# An antibody Fv against a Listeria DsrE family protein

A glutamate on an exposed strand sits at the center of this site on the target, a DsrE family protein from Listeria. Nonpolar residues flank it, and an acidic helix lies nearby.

Target: MNILLHINDAERFPMLRSNIKNLTKAEFDGTITVVANGGAVKKYYEEDERKFLEAFAERVEFIACCNSLAANHLYAEDLPPMIEIVPNGILEVVERQAEGYGYIKV

Starting Fv: VH: QVQLVESGGGVVQPGRSLRLSCAASGFTTRYYRMHWVRQAPGKGLEWVAVIRFNGGGKYYTDSVKGRFTISRDNSKNTLYLQMNTLRAEDTAVYYCARAPRGLGLFFTGPMDVWGKGTTVTVSS VL: DIQMTQSPSSLSASVGDRVTITCRASQSVDFFLNWYQQKPGKAPKLLIYAASRLQSGVPSRFSGSGSGTDFTLTISSLQPEDFATYYCQQVYSRKWTFGGGTKVEIK

Folding the sequences together gives this model.
Amino acid sequence: MNILLHINDAERFPMLRSNIKNLTKAEFDGTITVVANGGAVKKYYEEDERKFLEAFAERVEFIACCNSLAANHLYAEDLPPMIEIVPNGILEVVERQAEGYGYIKV
Amino acid sequence: QVQLVESGGGVVQPGRSLRLSCAASGFTTRYYRMHWVRQAPGKGLEWVAVIRFNGGGKYYTDSVKGRFTISRDNSKNTLYLQMNTLRAEDTAVYYCARAPRGLGLFFTGPMDVWGKGTTVTVSS
Amino acid sequence: DIQMTQSPSSLSASVGDRVTITCRASQSVDFFLNWYQQKPGKAPKLLIYAASRLQSGVPSRFSGSGSGTDFTLTISSLQPEDFATYYCQQVYSRKWTFGGGTKVEIK
Repeated sequence: MNILLHINDAERFPMLRSNIKNLTKAEFDGTITVVANGGAVKKYYEEDERKFLEAFAERVEFIACCNSLAANHLYAEDLPPMIEIVPNGILEVVERQAEGYGYIKV
Repeated sequence: QVQLVESGGGVVQPGRSLRLSCAASGFTTRYYRMHWVRQAPGKGLEWVAVIRFNGGGKYYTDSVKGRFTISRDNSKNTLYLQMNTLRAEDTAVYYCARAPRGLGLFFTGPMDVWGKGTTVTVSS
Repeated sequence: DIQMTQSPSSLSASVGDRVTITCRASQSVDFFLNWYQQKPGKAPKLLIYAASRLQSGVPSRFSGSGSGTDFTLTISSLQPEDFATYYCQQVYSRKWTFGGGTKVEIK
């Protein structure tokens, strides 16, 4: 089973962290993919999120929307190395759902 | 010096398997998209497979889905393509290529470094 | 899937000519389009990324333009080393599709 966590709002990042921790505690053996759109992409650049991202870098696929990064004037060089980028986050969500990912709006 | 070197090509009968390797030097493959691209004799470039960061994003062209598997061993800095149930139409030169995320605001994923290729021939 | 159509499939030109190659996507790929050069027996080489950005070390006679569905690669004054096959590639959506190629030959 594959799970897609879709987050648009930076304010919801604590809930995202909780969801990921709870799935791991439950020993969920499927894939966990995060797609960040809108202002949520800014959280990838925050120092106090870095330890969480590093701790889950091998378990979770963290994705940023390129259009959202551009809209927030964020640079690829400053993005933590474990964060993947896609051209359009909404398109990525649609394609993952078509592949049978379970969609969860954070 | 940034370099990619493919190996593992050869002549095989239809239905058999081959495993291609792509050894990287001068950079670590961990945080690059790594691709396989093939070119049949006298034909154009065909994208085959990609592996994204952290192994989570693996994608294949339709004609190889279920038969080919892309993988990466970060400890050996090496990309692999396991090719099962080979068919005559899989005959090609196989290239590995790396793609960075981008620079500044340009996230196009261009294949900026290519290997020299390894030849796979599937014939009776 | 996004189909990439290159025109022409081949062309003949003389040294010094201005060469224009087009690439059309079946749906918008924004600026997520790259151009590659391939000489016989060699691996492809990146020329242009993000539709119009010149890769480091590529001569300034190469340029790219376009966005959305219609893209152009231009060689302002063809040189002997430019006789090769040129490919566009979309990287907007999955499958990262290449165009069919344009072979540039000596007239």

All structures and effects here come from computation, not from experiment. Numbering is sequential along each chain. Binder residues carry VH or VL, and unmarked residues, like that glutamate, E84, are the target's.

## The acidic helix and its surroundings

The first design is VL R94S, in CDR-L3, where the arginine forms salt bridges with E92, E95 and E99 but lies near R96. Model output shows greatly improved binding over the starting Fv. The serine hydrogen-bonds to E95 through side chain and backbone, and CDR-H2 gains hydrogen bonds to V60, E61 and Y101. Relief of repulsion from R96 may outweigh the lost salt bridges. This becomes the working design.

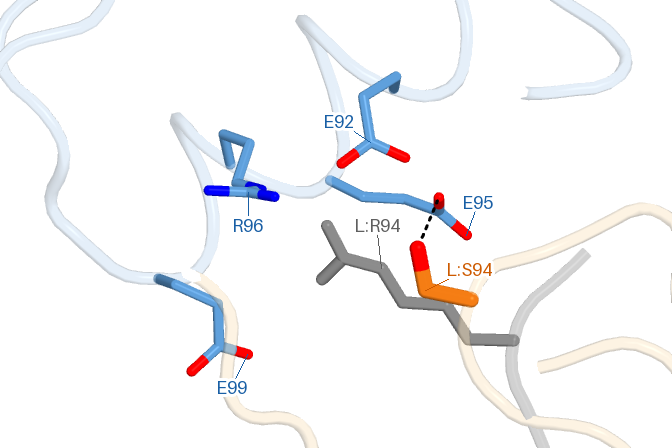
VL R94S, with the old side chain gray, the new one orange, and target E92, E95, R96 and E99 blue. The close-ups each come from a single predicted structure, whose polar contacts are dashed; the text goes by what most predictions agree on, which may be fewer bonds.

VH F107S replaces a CDR-H3 ring that rests against C66, A76 and I85. The change leaves predicted affinity about the same. The serine only grazes C66 and I85, while the VH G104 backbone gains a hydrogen bond to E77, perhaps compensating. The phenylalanine stays.

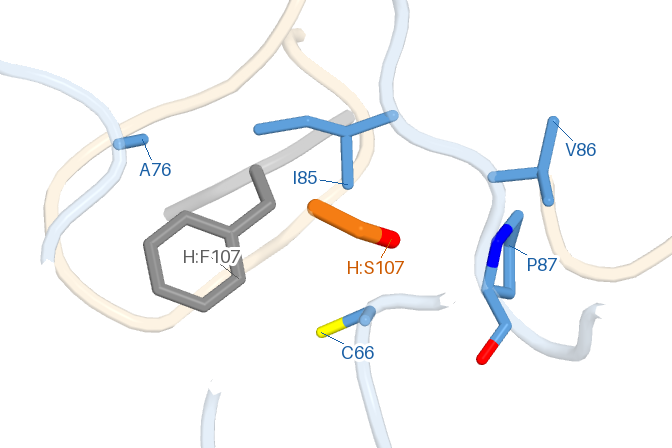
VH F107S beside target C66, A76 and I85.

VH G57P alters a CDR-H2 glycine whose backbone hydrogen-bonds to E61. In our screen, it is predicted to weaken binding. The proline meets R96, but the E61 bond disappears, as does that from VH G56 to Y101. Proline's rigid backbone and missing amide hydrogen probably suit this turn poorly, and the mutation is dropped.

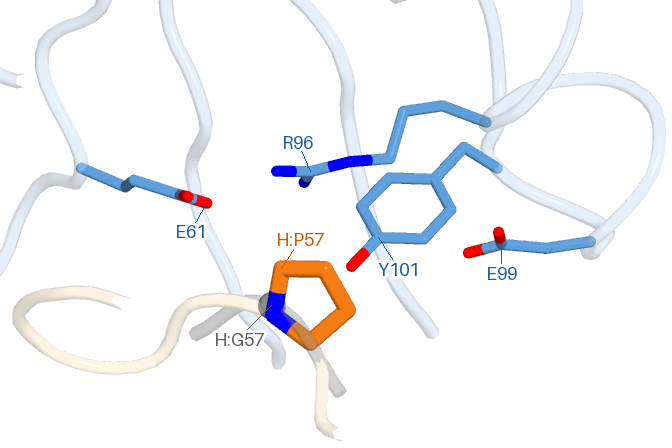
VH G57P near target E61, R96 and Y101.

## CDR-H3 and the residues around the central strand

In VH L105N/G109L, both in CDR-H3, the original leucine only brushes E77 and the glycine has no stable contact. Predicted engagement with the target intensifies. VH N105 lies against Y75 and E77, with a backbone hydrogen bond to A76, and VH L109 covers I85 and P87. Either the closer loop fit or the added nonpolar burial could be responsible. Both mutations join the working design.

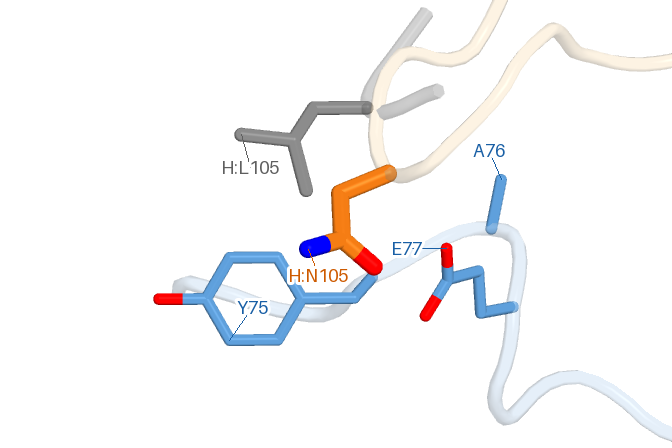
VH L105N with target Y75, A76 and E77, the old binder laid onto the new pose.

Next comes VH R33M/G104K with VL Y92W. The CDR-H1 arginine pairs with E84 and bonds to the I85 backbone, the glycine skims A76 and E77, and the tyrosine contacts P87 and L91 while hydrogen-bonding to N88. Next to the working design, this variant is predicted to bind far worse. Neither new VH residue holds a contact, and the tryptophan touches P87 and N88 without the hydrogen bond. Lost polar interactions are a plausible cause, though no single mutation can be blamed. None is kept.

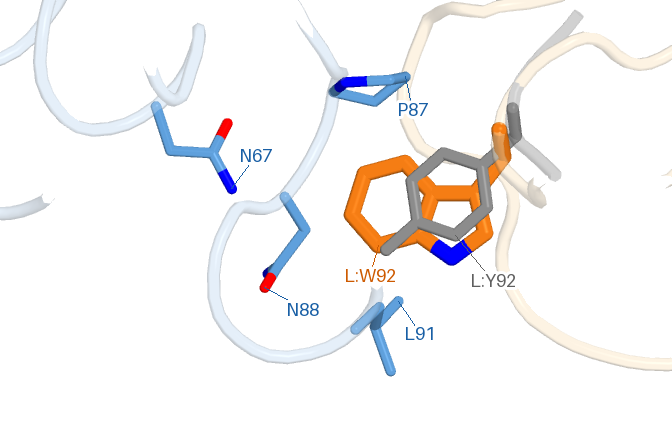
VL Y92W against target P87, N88 and L91.

VH R33Q/F53L/R101K changes that same arginine, a CDR-H2 phenylalanine lying across M82, I83 and E84, and a CDR-H3 arginine that bonds to the backbone of L79, P80 and I83. The model reports essentially unaltered binding. The glutamine hydrogen-bonds to E84, the leucine retains M82 and E84, and the lysine bonds to the backbone of P81 and I83. Each seems to preserve much of its predecessor's role. The working design stands.

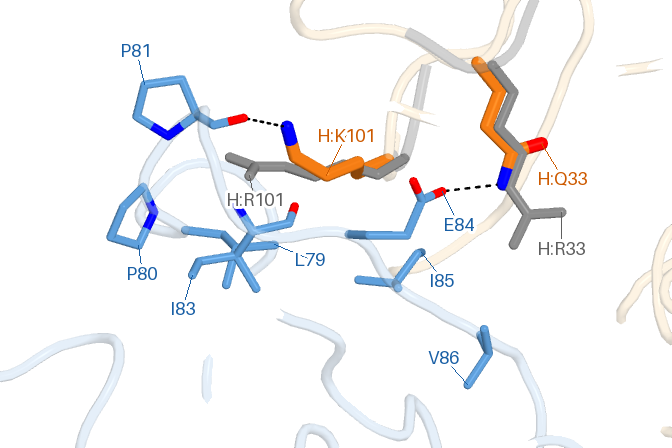
VH R101K and VH R33Q along target L79, P81, I83 and E84.

VH G104E with VL F32L changes the glycine near A76 and E77 and a CDR-L1 ring that covers C66 and P87. Together they sharply decrease computed affinity. The glutamate hardly reaches E77, the leucine keeps only P87, and CDR-H3 loses contacts with A76, L79 and I85. An acid beside E77 may unsettle the loop, or the missing ring may matter. The pair is discarded.

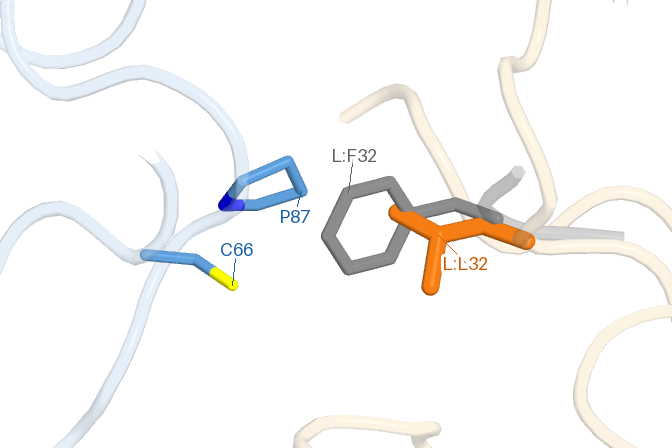
VL F32L next to target C66 and P87.

## CDR-H2 and the stretch from A76 to I85

VH R52Y/N54D/G104R replaces an arginine that touches E84 and pairs with E92, an asparagine bonded to the backbone of A57 and V60, and again the glycine near E77. The screen predicts much weaker binding. No reliable pose emerges, so contacts cannot explain the result. Making CDR-H2 more negative beside so many glutamates may be costly. Every design that replaces VH G104 also fares badly, though always alongside other mutations. This one is set aside.

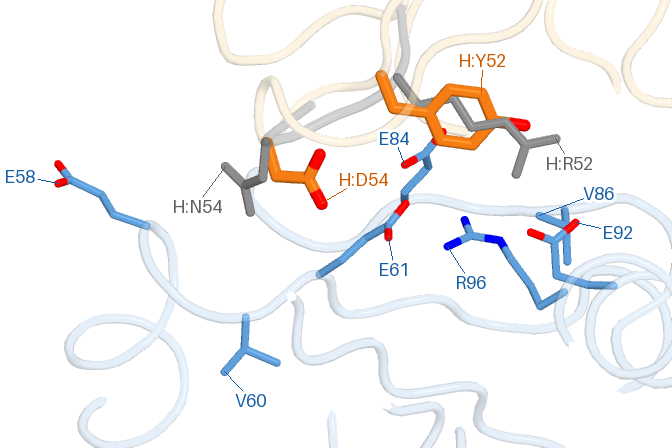
VH N54D and VH R52Y, laid onto the earlier design's pose, near target V60, E61, E84 and E92.

VH F53K with VL F32M removes the ring over M82, I83 and E84 and the ring over C66 and P87. Modelled engagement fades steeply. Again the Fv cannot be placed with confidence. A charge beside nonpolar M82, or the loss of the VL ring, is only a possible explanation. Neither mutation is retained.

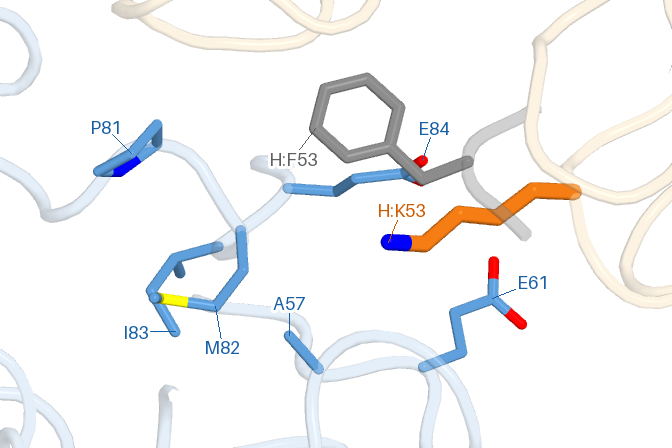
VH F53K near target M82, I83 and E84.

VH G102K adds a side chain to a CDR-H3 glycine in faint contact with A76. The variant is expected to bind about as well as the working design. The lysine settles against A76 and VH K65 pairs with E99, but VH N105 loses its hold on Y75 and A76. Gains and losses seem to cancel, and the glycine stays.

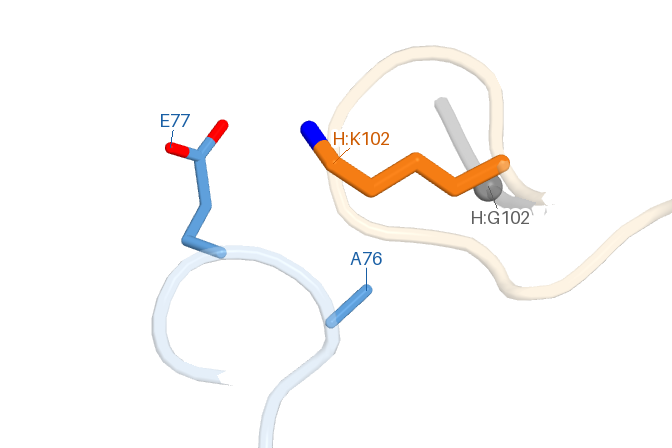
VH G102K beside target A76 and E77.

VH R101Y replaces the arginine that bonds to the backbone of L79, P80 and I83 and leans on L79 and I85. Model output indicates impaired binding. The tyrosine keeps the nonpolar contacts but hydrogen-bonds only to L79. Since lysine is tolerated in an earlier combination, these backbone carbonyls probably prefer a flexible, positively charged donor. The arginine remains.

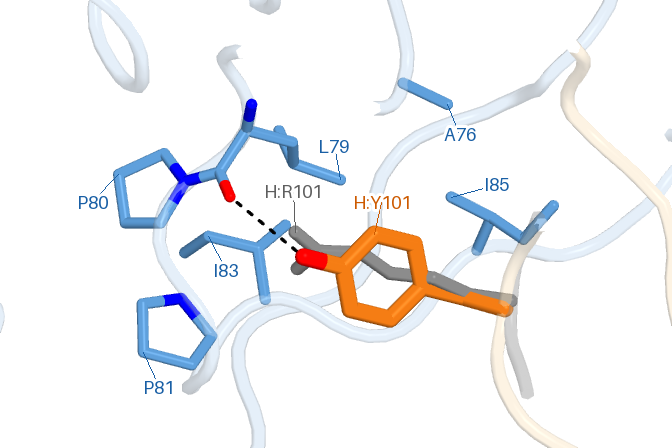
VH R101Y among target L79, P80, I83 and I85.

VH F53L, now alone, trims the side chain spanning M82, I83 and E84. The change does not appreciably alter predicted affinity. The leucine gives up I83 but keeps M82, E84 and the backbone hydrogen bond to E84, suggesting that the ring is dispensable. The working design is unchanged.

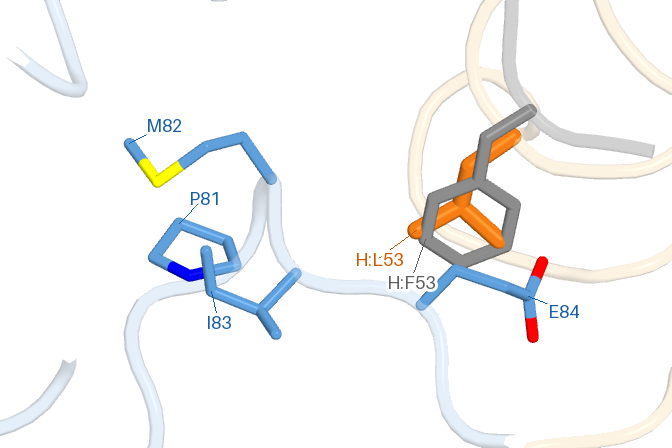
VH F53L over target M82, I83 and E84.

## The rim around E61 and P81

VH F53L/G56N/G57T combines that mutation with changes at VH G56, whose backbone bonds to Y101, and VH G57, now only just in reach of E61. Our screen predicts stronger binding. The threonine hydrogen-bonds to E61, the new asparagine merely brushes T31, and the leucine holds E84. Nearby, VH N54 trades its bonds to A57 and V60 for contact with E61. With VH F53L neutral alone, a better fit around E61 is a reasonable inference, although the threonine's effect is not isolated. All three enter the working design.

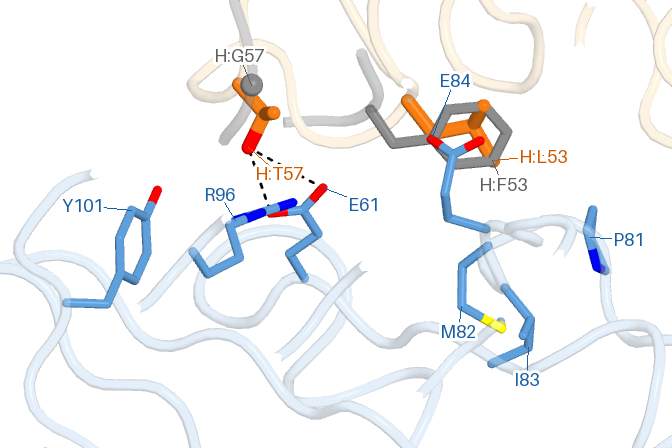
VH F53L and VH G57T with target E61, M82, E84 and Y101.

VH Y31V with VL V91P changes a CDR-H1 tyrosine resting on P81 and M82 and a CDR-L3 valine at the fringe of P87. Computed engagement remains about steady. VH V31 only skims P81, and VL P91 stays marginal to P87, so the tyrosine's packing appears to contribute little. Neither is carried forward.

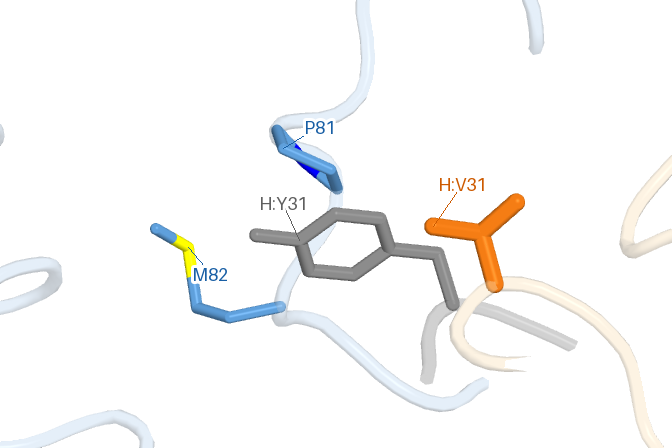
VH Y31V beside target P81 and M82.

VH N54I replaces the asparagine now lying against E61. Compared with the working design, the variant is predicted to bind about equally well. The isoleucine spreads over E58, V60 and E61, but nonpolar contact on this acidic rim probably earns little. The asparagine stays.

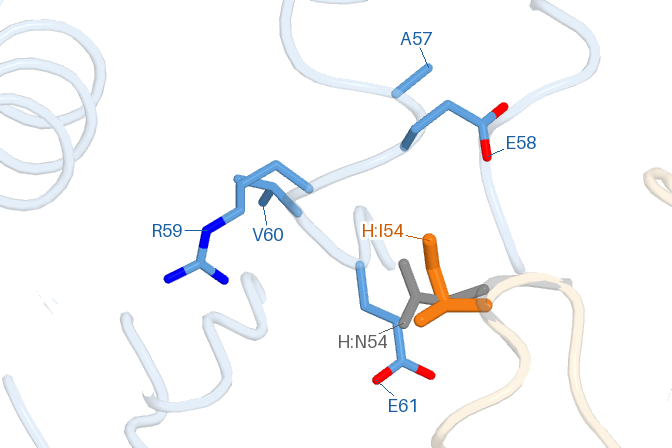
VH N54I against target E58, V60 and E61.

## The whole interface

The best design carries VH F53L/G56N/G57T/L105N/G109L and VL R94S. It is predicted to bind far better than the starting Fv, with a confidently modelled interface.

Final Fv: VH: QVQLVESGGGVVQPGRSLRLSCAASGFTTRYYRMHWVRQAPGKGLEWVAVIRLNGNTKYYTDSVKGRFTISRDNSKNTLYLQMNTLRAEDTAVYYCARAPRGLGNFFTLPMDVWGKGTTVTVSS VL: DIQMTQSPSSLSASVGDRVTITCRASQSVDFFLNWYQQKPGKAPKLLIYAASRLQSGVPSRFSGSGSGTDFTLTISSLQPEDFATYYCQQVYSSKWTFGGGTKVEIK

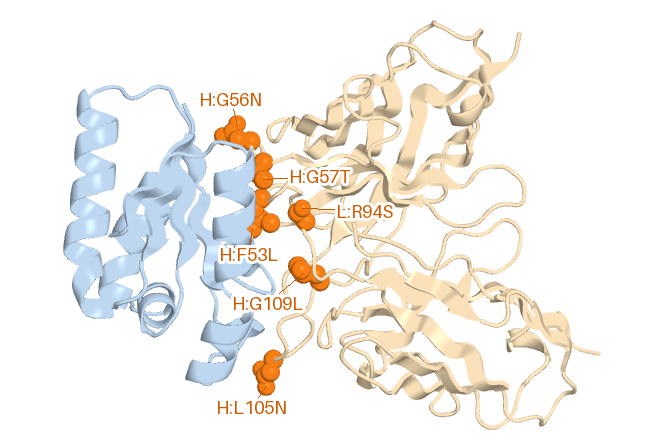
The final complex, with the target pale blue, the binder pale orange, and side chains that differ from the start as orange spheres.

The predictions favor hydrogen-bond donors along the central strand and the loop before it: arginine at VH 33 for E84, and arginine at VH 101 for the backbone from L79 to I83. Glutamine and lysine, respectively, are tolerated in one combined design. At the acidic helix, VH R52 pairs with E92, yet VL 94 does much better as a small polar serine than as an arginine close to R96.

The other gains come in groups: asparagine at VH 105 with leucine at VH 109, which covers I85 and P87, and a revised CDR-H2 in which threonine at VH 57 bonds to E61. Aromatic rings at VH 31, 53 and 107 appear optional.

The predictions disfavor proline at VH 57 and tyrosine at VH 101. On the weaker evidence of combined mutations, they also argue for keeping VH G104, VL F32 and VL Y92, and for avoiding methionine at VH 33, lysine at VH 53 and a more negative CDR-H2.